# Fitting a minibinder to a HicB-like antitoxin domain

The surface this binder covers is a patch of β-sheet, the helix beside it and the loops at their edges. It mixes exposed hydrophobic side chains with polar groups and a mostly acidic rim. It belongs to a HicB-like antitoxin domain-containing protein, and the sequence used may be just one domain of that protein.

Target sequence: MLDFNVIIRKGEDEFFISEVVEIPGCHTQGKTIDELMERTREAIELCLEDREEEDMNLKFVGLQKIEVENGQVASNYTN

Starting binder, 91 residues: MRDKEEVKKVEEKLEKEIEEIIRELAEEDLSSILDEEDIKFLKRAMKVELKLLVRRYEKNPDVSKEDIEKEFERFLYIIVDLIIERKAEEQ

Computed backbone of the complex, before any changes:
Amino acid sequence: MLDFNVIIRKGEDEFFISEVVEIPGCHTQGKTIDELMERTREAIELCLEDREEEDMNLKFVGLQKIEVENGQVASNYTN
Amino acid sequence: MRDKEEVKKVEEKLEKEIEEIIRELAEEDLSSILDEEDIKFLKRAMKVELKLLVRRYEKNPDVSKEDIEKEFERFLYIIVDLIIERKAEEQ
Repeated sequence: MLDFNVIIRKGEDEFFISEVVEIPGCHTQGKTIDELMERTREAIELCLEDREEEDMNLKFVGLQKIEVENGQVASNYTN
Repeated sequence: MRDKEEVKKVEEKLEKEIEEIIRELAEEDLSSILDEEDIKFLKRAMKVELKLLVRRYEKNPDVSKEDIEKEFERFLYIIVDLIIERKAEEQ
């Protein structure tokens, strides 16, 4: 069973864009989150069909948030 | 409802568009904008999207060839802008 981590971003045209962390270059787009996740699953399946073992050796370790103190950019960022 | 030859023609056209974009990027001096790993990344992203669009064209008779081509072009602009933006942030 292979698990993949997906980063979702919203583009300017109301499209969502996905990035599969473990597979560099595995990106796709969709108009809704549901559509995006379906297309992302298909993108992953395509990458697995054409995979090289090196592509699948990237292991997700985690997302680490790093806060940098800047007195002027403080707490007002949508936290 | 899609004829296999129609699907293959769309696939070949999109493949040629990928080749053209890569050639244009190489002519712009890769070292000043994108390195070899960036080009490799772009090729993979474009090939994956190409396969997704071809499958959707094949399976959905309501989706036109023009719809597929427009979506592919939108993706190309997005992915290129994304990597250029990342390179600018590395400076």

The binder's helix 3 lies against the target's helix and the loop at Pro24 and Gly25, while its helix 4 crosses the sheet around Ile17, His27 and Gln29. All structures here, and every verdict on whether a swap helps, hurts or leaves binding alone, come from computation rather than measurement. Each variant is built on and compared with the template, the best design so far.

## 1. K59R

With K59R in helix 3, predicted affinity is essentially unchanged. The binder's Lys59 has no steady contact with the target, and the arginine cannot be placed reliably. A charge-preserving swap outside the interface probably has little to act on.

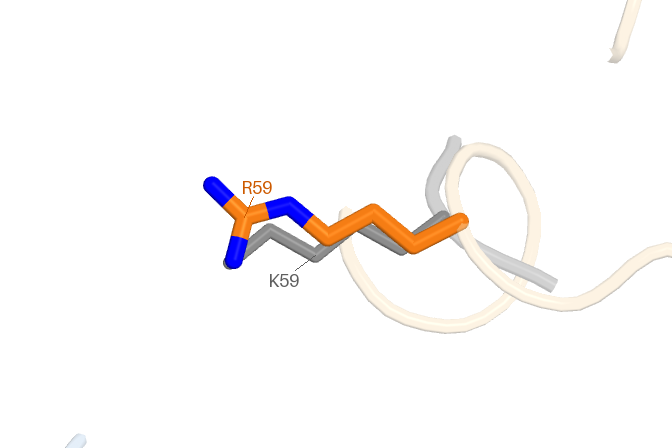
K59R, with no target residue near enough to draw; close-ups show the old side chain in gray, the new one in orange and target residues in blue. In every panel, a dashed line is a polar contact in that particular model; the text follows the consensus of the predictions, so the two can differ.

## 2. E71D

E71D, in helix 4, is computed to be neutral. Glutamate and aspartate both make a hydrogen bond involving backbone with the target's Gln29, which may be why shortening the side chain matters so little.

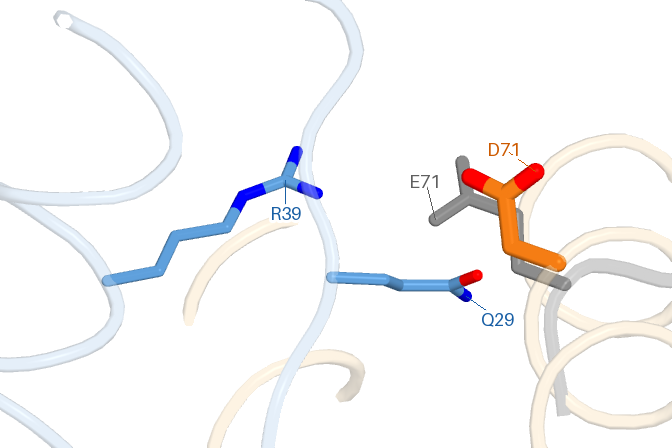
E71D with the target's Gln29 and Arg39.

## 3. V48M and F75W

Together, V48M and F75W are predicted to weaken binding. In the template, Val48 sits against Ala43 and Cys47 of the target helix, and Phe75 lies over the target strand from His27 to Gln29. Neither replacement has a dependable modelled position. Both are larger, so crowding is plausible, but either could be responsible.

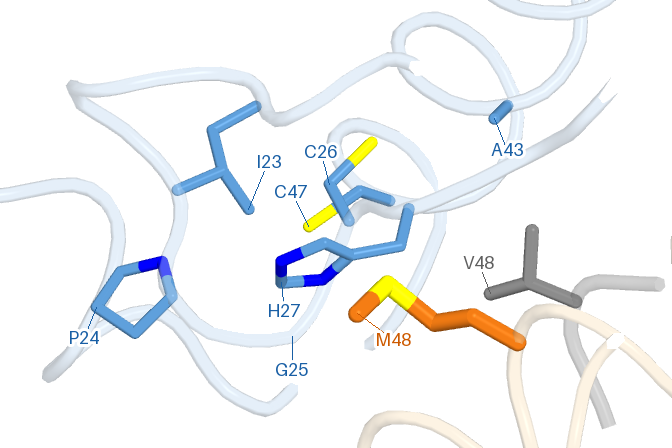
V48M near the target's Gly25, His27, Ala43 and Cys47.

## 4. V48F and R74Y

The pair V48F and R74Y gives a predicted loss. It replaces the compact valine facing the target's Ala43 and Cys47, along with the arginine resting on the target's Phe15. Where the new rings settle is uncertain. Both variants that enlarge position 48 hint at limited room, though neither isolates that swap.

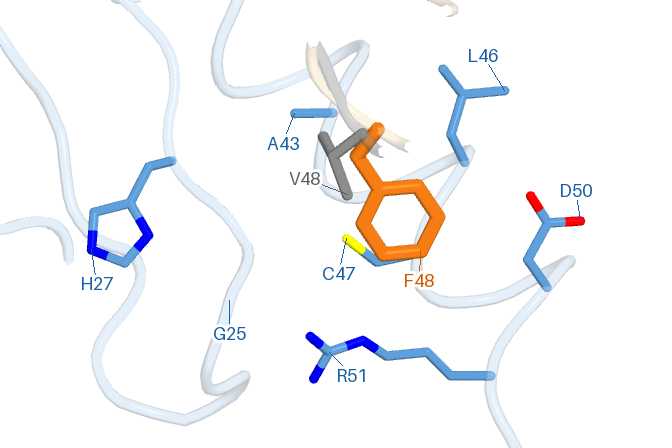
V48F near the target's Ala43, Leu46 and Cys47.

## 5. L52Y

L52Y is computed to be unfavorable. The binder's Leu52, in helix 3, nestles among Glu42, Ala43 and Leu46 of the target helix. The model offers no trustworthy position for tyrosine, but a rigid ring may fit this spot less well than a branched aliphatic chain.

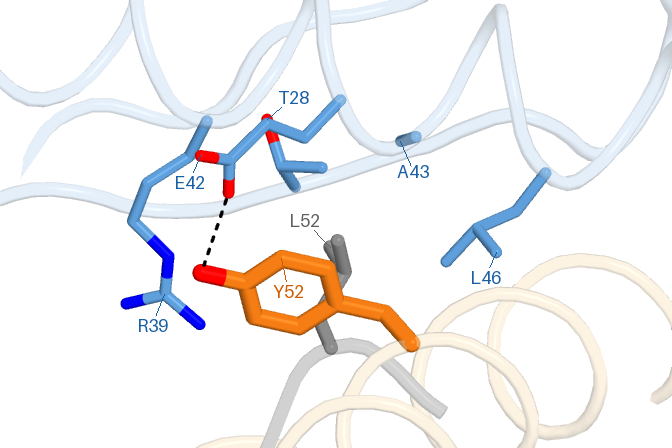
L52Y with the target's Arg39, Glu42, Ala43 and Leu46.

## 6. R56Q and I78W

Combining R56Q and I78W leaves predicted affinity about level. The binder's Arg56 lies close to the like-charged Arg39 of the target, whereas glutamine hydrogen-bonds to it. In helix 4, tryptophan keeps the isoleucine's contact with the target's Ile17 and also reaches His27. Both look helpful, so the contacts do not explain the flat result.

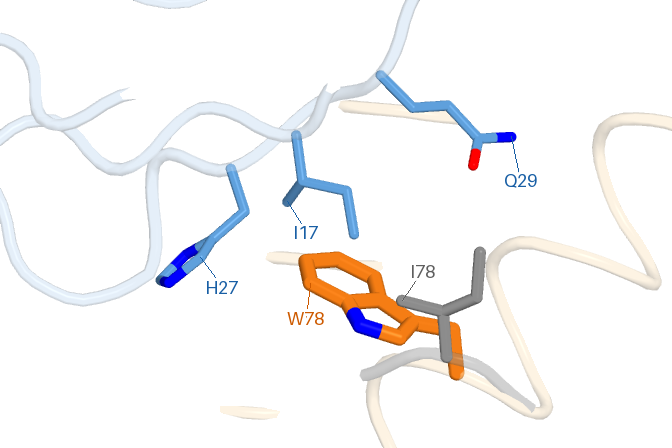
I78W with the target's Ile17, His27 and Gln29.

## 7. R44A

R44A makes no appreciable difference to predicted binding. Arg44 in helix 3 leans on the target's Gly25 and forms a salt bridge with its Asp55, while alanine only grazes Gly25. Elsewhere, the binder's Glu49 gains a hydrogen bond to the target's Gln29. That may compensate, or the salt bridge may be worth little, as is common near solvent.

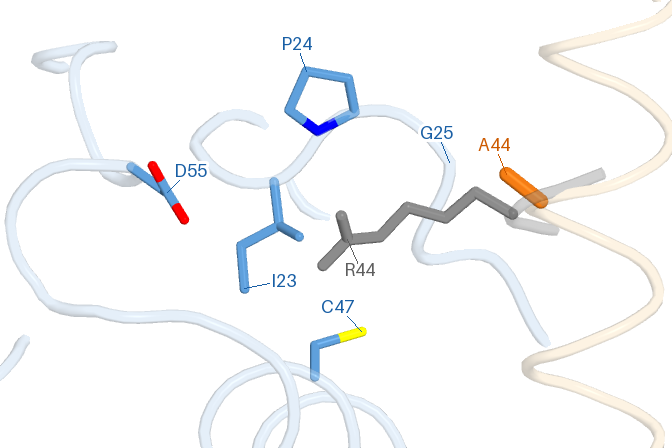
R44A with the target's Pro24, Gly25, Cys47 and Asp55.

## 8. I83F

I83F is predicted to strengthen binding. Ile83 in helix 4 has no lasting contact with the target, but phenylalanine reaches its His27. The binder's Ala45 also comes against that histidine as Phe41 loses touch with it. The longer aromatic side chain probably covers the imidazole better, and this variant becomes the template.

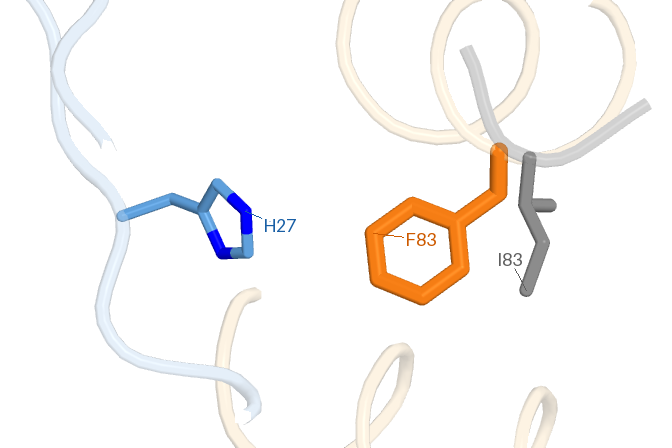
I83F with the target's His27.

## 9. R56Q

Made alone on the new template, R56Q is again computed to be neutral. Glutamine trades the like-charge pairing with the target's Arg39 for a hydrogen bond, while the binder's Leu52 loses contact with the target's Ala43. These changes may cancel, or the repulsion may be mild to begin with. Arg56 stays.

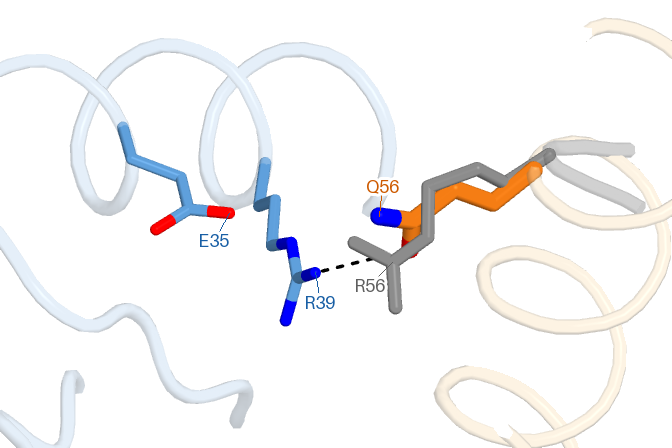
R56Q with the target's Glu35 and Arg39.

## 10. F41N and R74H

The variant with F41N and R74H is expected to be a stronger binder. The template's Phe41 touches the target's Pro24, and asparagine touches both Pro24 and Gly25. At position 74, arginine forms a salt bridge with the target's Asp13 and rests on Phe15. Histidine lies against both and hydrogen-bonds to Asp13 and the target's Gln29.

A compact polar ring seems suited to this mix of aromatic and polar neighbors, but the credit cannot be divided between the swaps. Both enter the template.

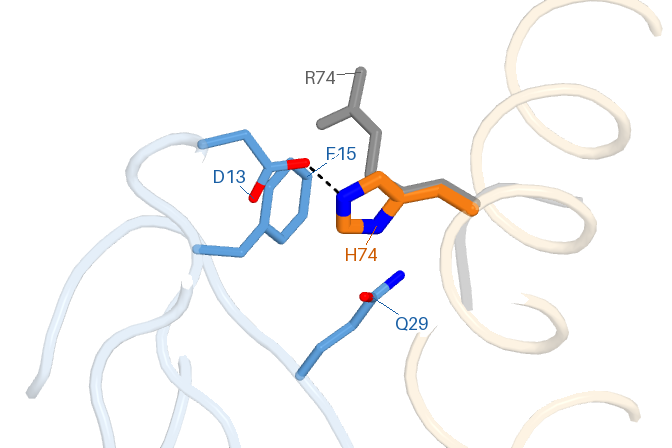
R74H with the target's Asp13, Phe15 and Gln29.

## 11. I78T

Predicted affinity is higher with I78T. The isoleucine sits against the target's Ile17, which threonine merely brushes, so the contacts do not account for the gain. Since tryptophan was also tolerated here alongside R56Q, simple crowding is a poor explanation. Thr78 is carried forward.

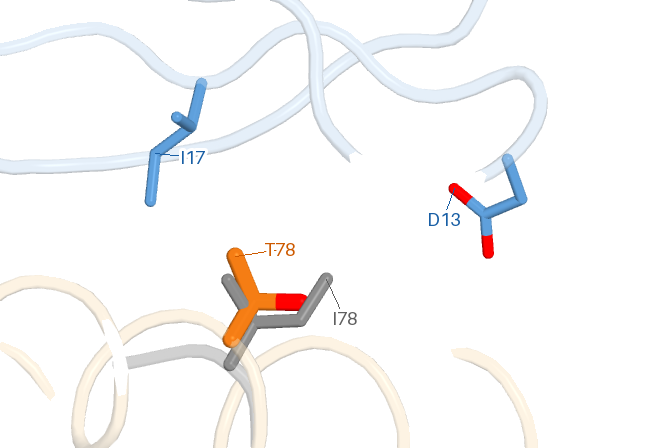
I78T with the target's Asp13 and Ile17.

## 12. I79K

I79K brings a large predicted loss. Ile79 in helix 4 presses against the target's His27, and the lysine's position is unresolved. The likely cost is putting a charge where a hydrophobic side chain helps cover the histidine.

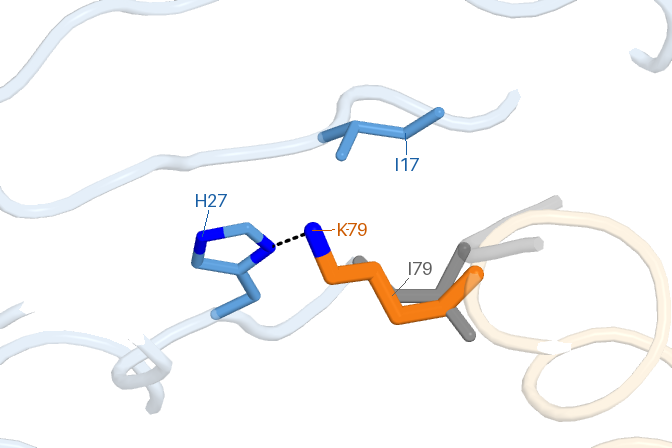
I79K with the target's Ile17 and His27.

## 13. L52W

L52W is computed to be strongly unfavorable. Tryptophan lies against the target's Arg39 and Glu42 and hydrogen-bonds to the latter, but gives up the leucine's contacts with Ala43 and Leu46. The binder's Arg55 also leaves the target's Leu46.

New contacts, from the binder's Arg44 to the target's Cys47 and a salt bridge from the binder's Glu49 to the target's Arg39, do not make up the difference. As with tyrosine, a large ring seems unable to reproduce leucine's fit.

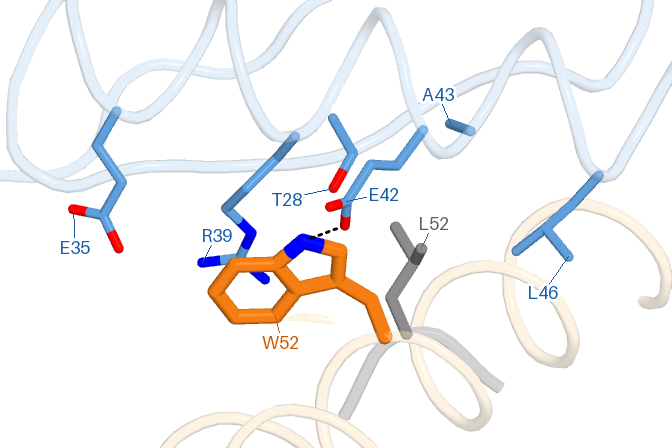
L52W with the target's Arg39, Glu42, Ala43 and Leu46.

## 14. R44Q and F75S

With R44Q and F75S, predicted affinity is far lower. The template's Arg44 hydrogen-bonds to the backbone of the target's Pro24, touches Gly25 and pairs with Asp55, while Phe75 covers the target's His27, Thr28 and Gln29. Neither new side chain is placed with confidence. Alanine was tolerated at 44 on an earlier template, so losing the phenyl ring is the likelier cause, though this variant cannot establish that.

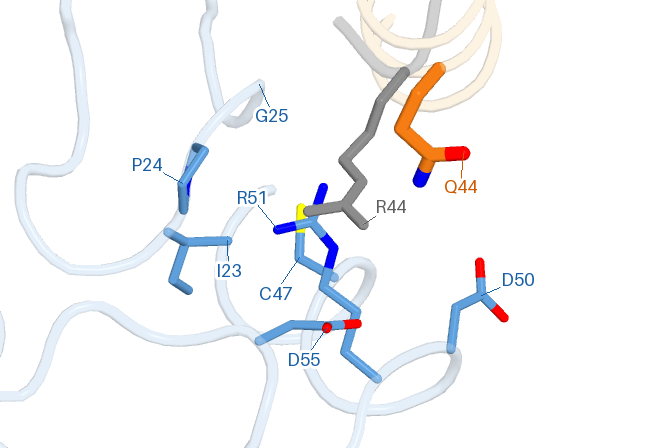
R44Q with the target's Pro24, Gly25 and Asp55.

## 15. F75Y

F75Y is expected to be a weaker binder. Tyrosine keeps the contacts with the target's Thr28 and Gln29, but exchanges packing against His27 for a hydrogen bond to its backbone. Accommodating the hydroxyl may cost more than that bond returns. Together with the tryptophan and serine variants, this suggests a site closely matched to phenylalanine.

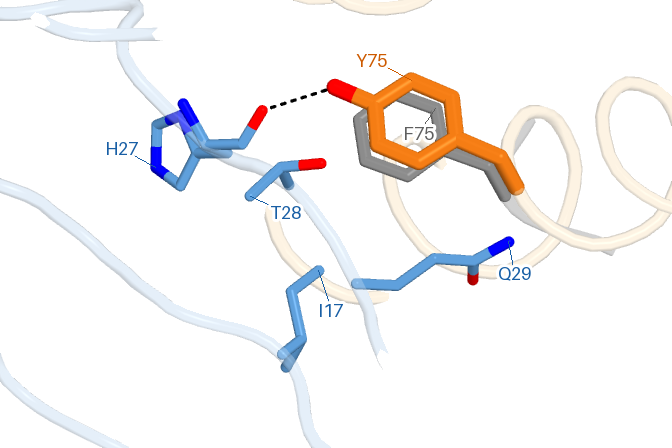
F75Y with the target's His27, Thr28 and Gln29.

## 16. E37R and E89A

E37R with E89A yields a predicted gain. Glu37 in helix 3 has no steady target contact, whereas arginine forms a salt bridge with the target's Glu54. Position 89 in helix 4 makes no stable contact before or after. The binder's Lys40 now pairs with the target's Glu52, and Arg44 gains contact with the target's Cys47 and a hydrogen bond to the backbone of Asp50.

Better charge matching with this acidic loop is a reasonable inference, but both swaps remove negative charge and neither is tested alone. Both are kept.

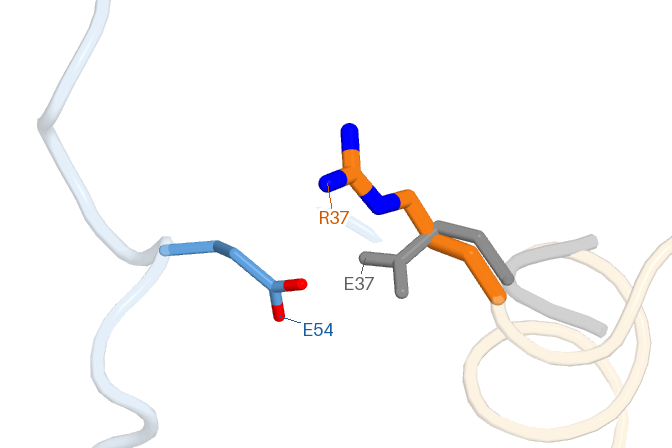
E37R with the target's Glu54.

## The final design

The best design overall carries E37R, F41N, R74H, I78T, I83F and E89A. It is expected to be a far stronger binder than the starting design, and its interface is modelled with confidence.

Final sequence: MRDKEEVKKVEEKLEKEIEEIIRELAEEDLSSILDERDIKNLKRAMKVELKLLVRRYEKNPDVSKEDIEKEFEHFLYTIVDLFIERKAAEQ

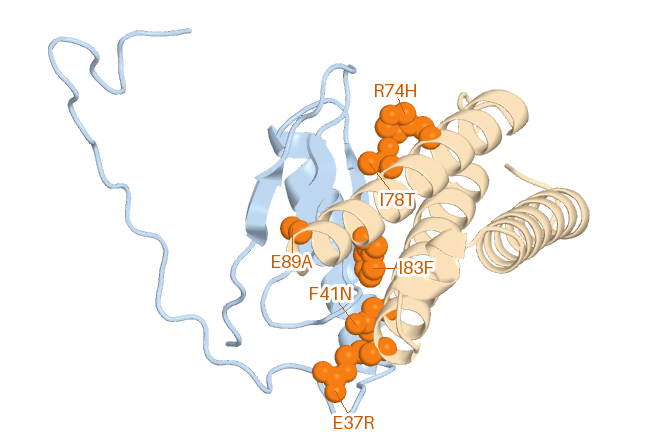
The final complex, with the target in pale blue, the binder in pale orange and side chains that differ from the start as orange spheres.

## What this target wants

The predictions favor close hydrophobic cover over the target's His27 strand, supplied by the binder's Phe75, Ile79 and Phe83. Against the target helix they favor leucine at 52 and, less certainly, a compact valine at 48.

At the edges they lean toward polar side chains: Asn41 by the target's Pro24 and His74 by its Asp13 and Gln29, supported only as a pair, and Thr78 for reasons that remain unclear. Basic residues at binder positions 37, 40 and 44 complement the target's Glu52, Glu54 and Asp55, although Arg44 was dispensable on the starting design.

The predictions argue against large aromatics at 52, lysine at 79 and the substitutes tried for Phe75. An added hydrogen bond is not enough in itself: it brings no predicted benefit at 56, and accompanies predicted losses at 52 and 75, where it replaces packing.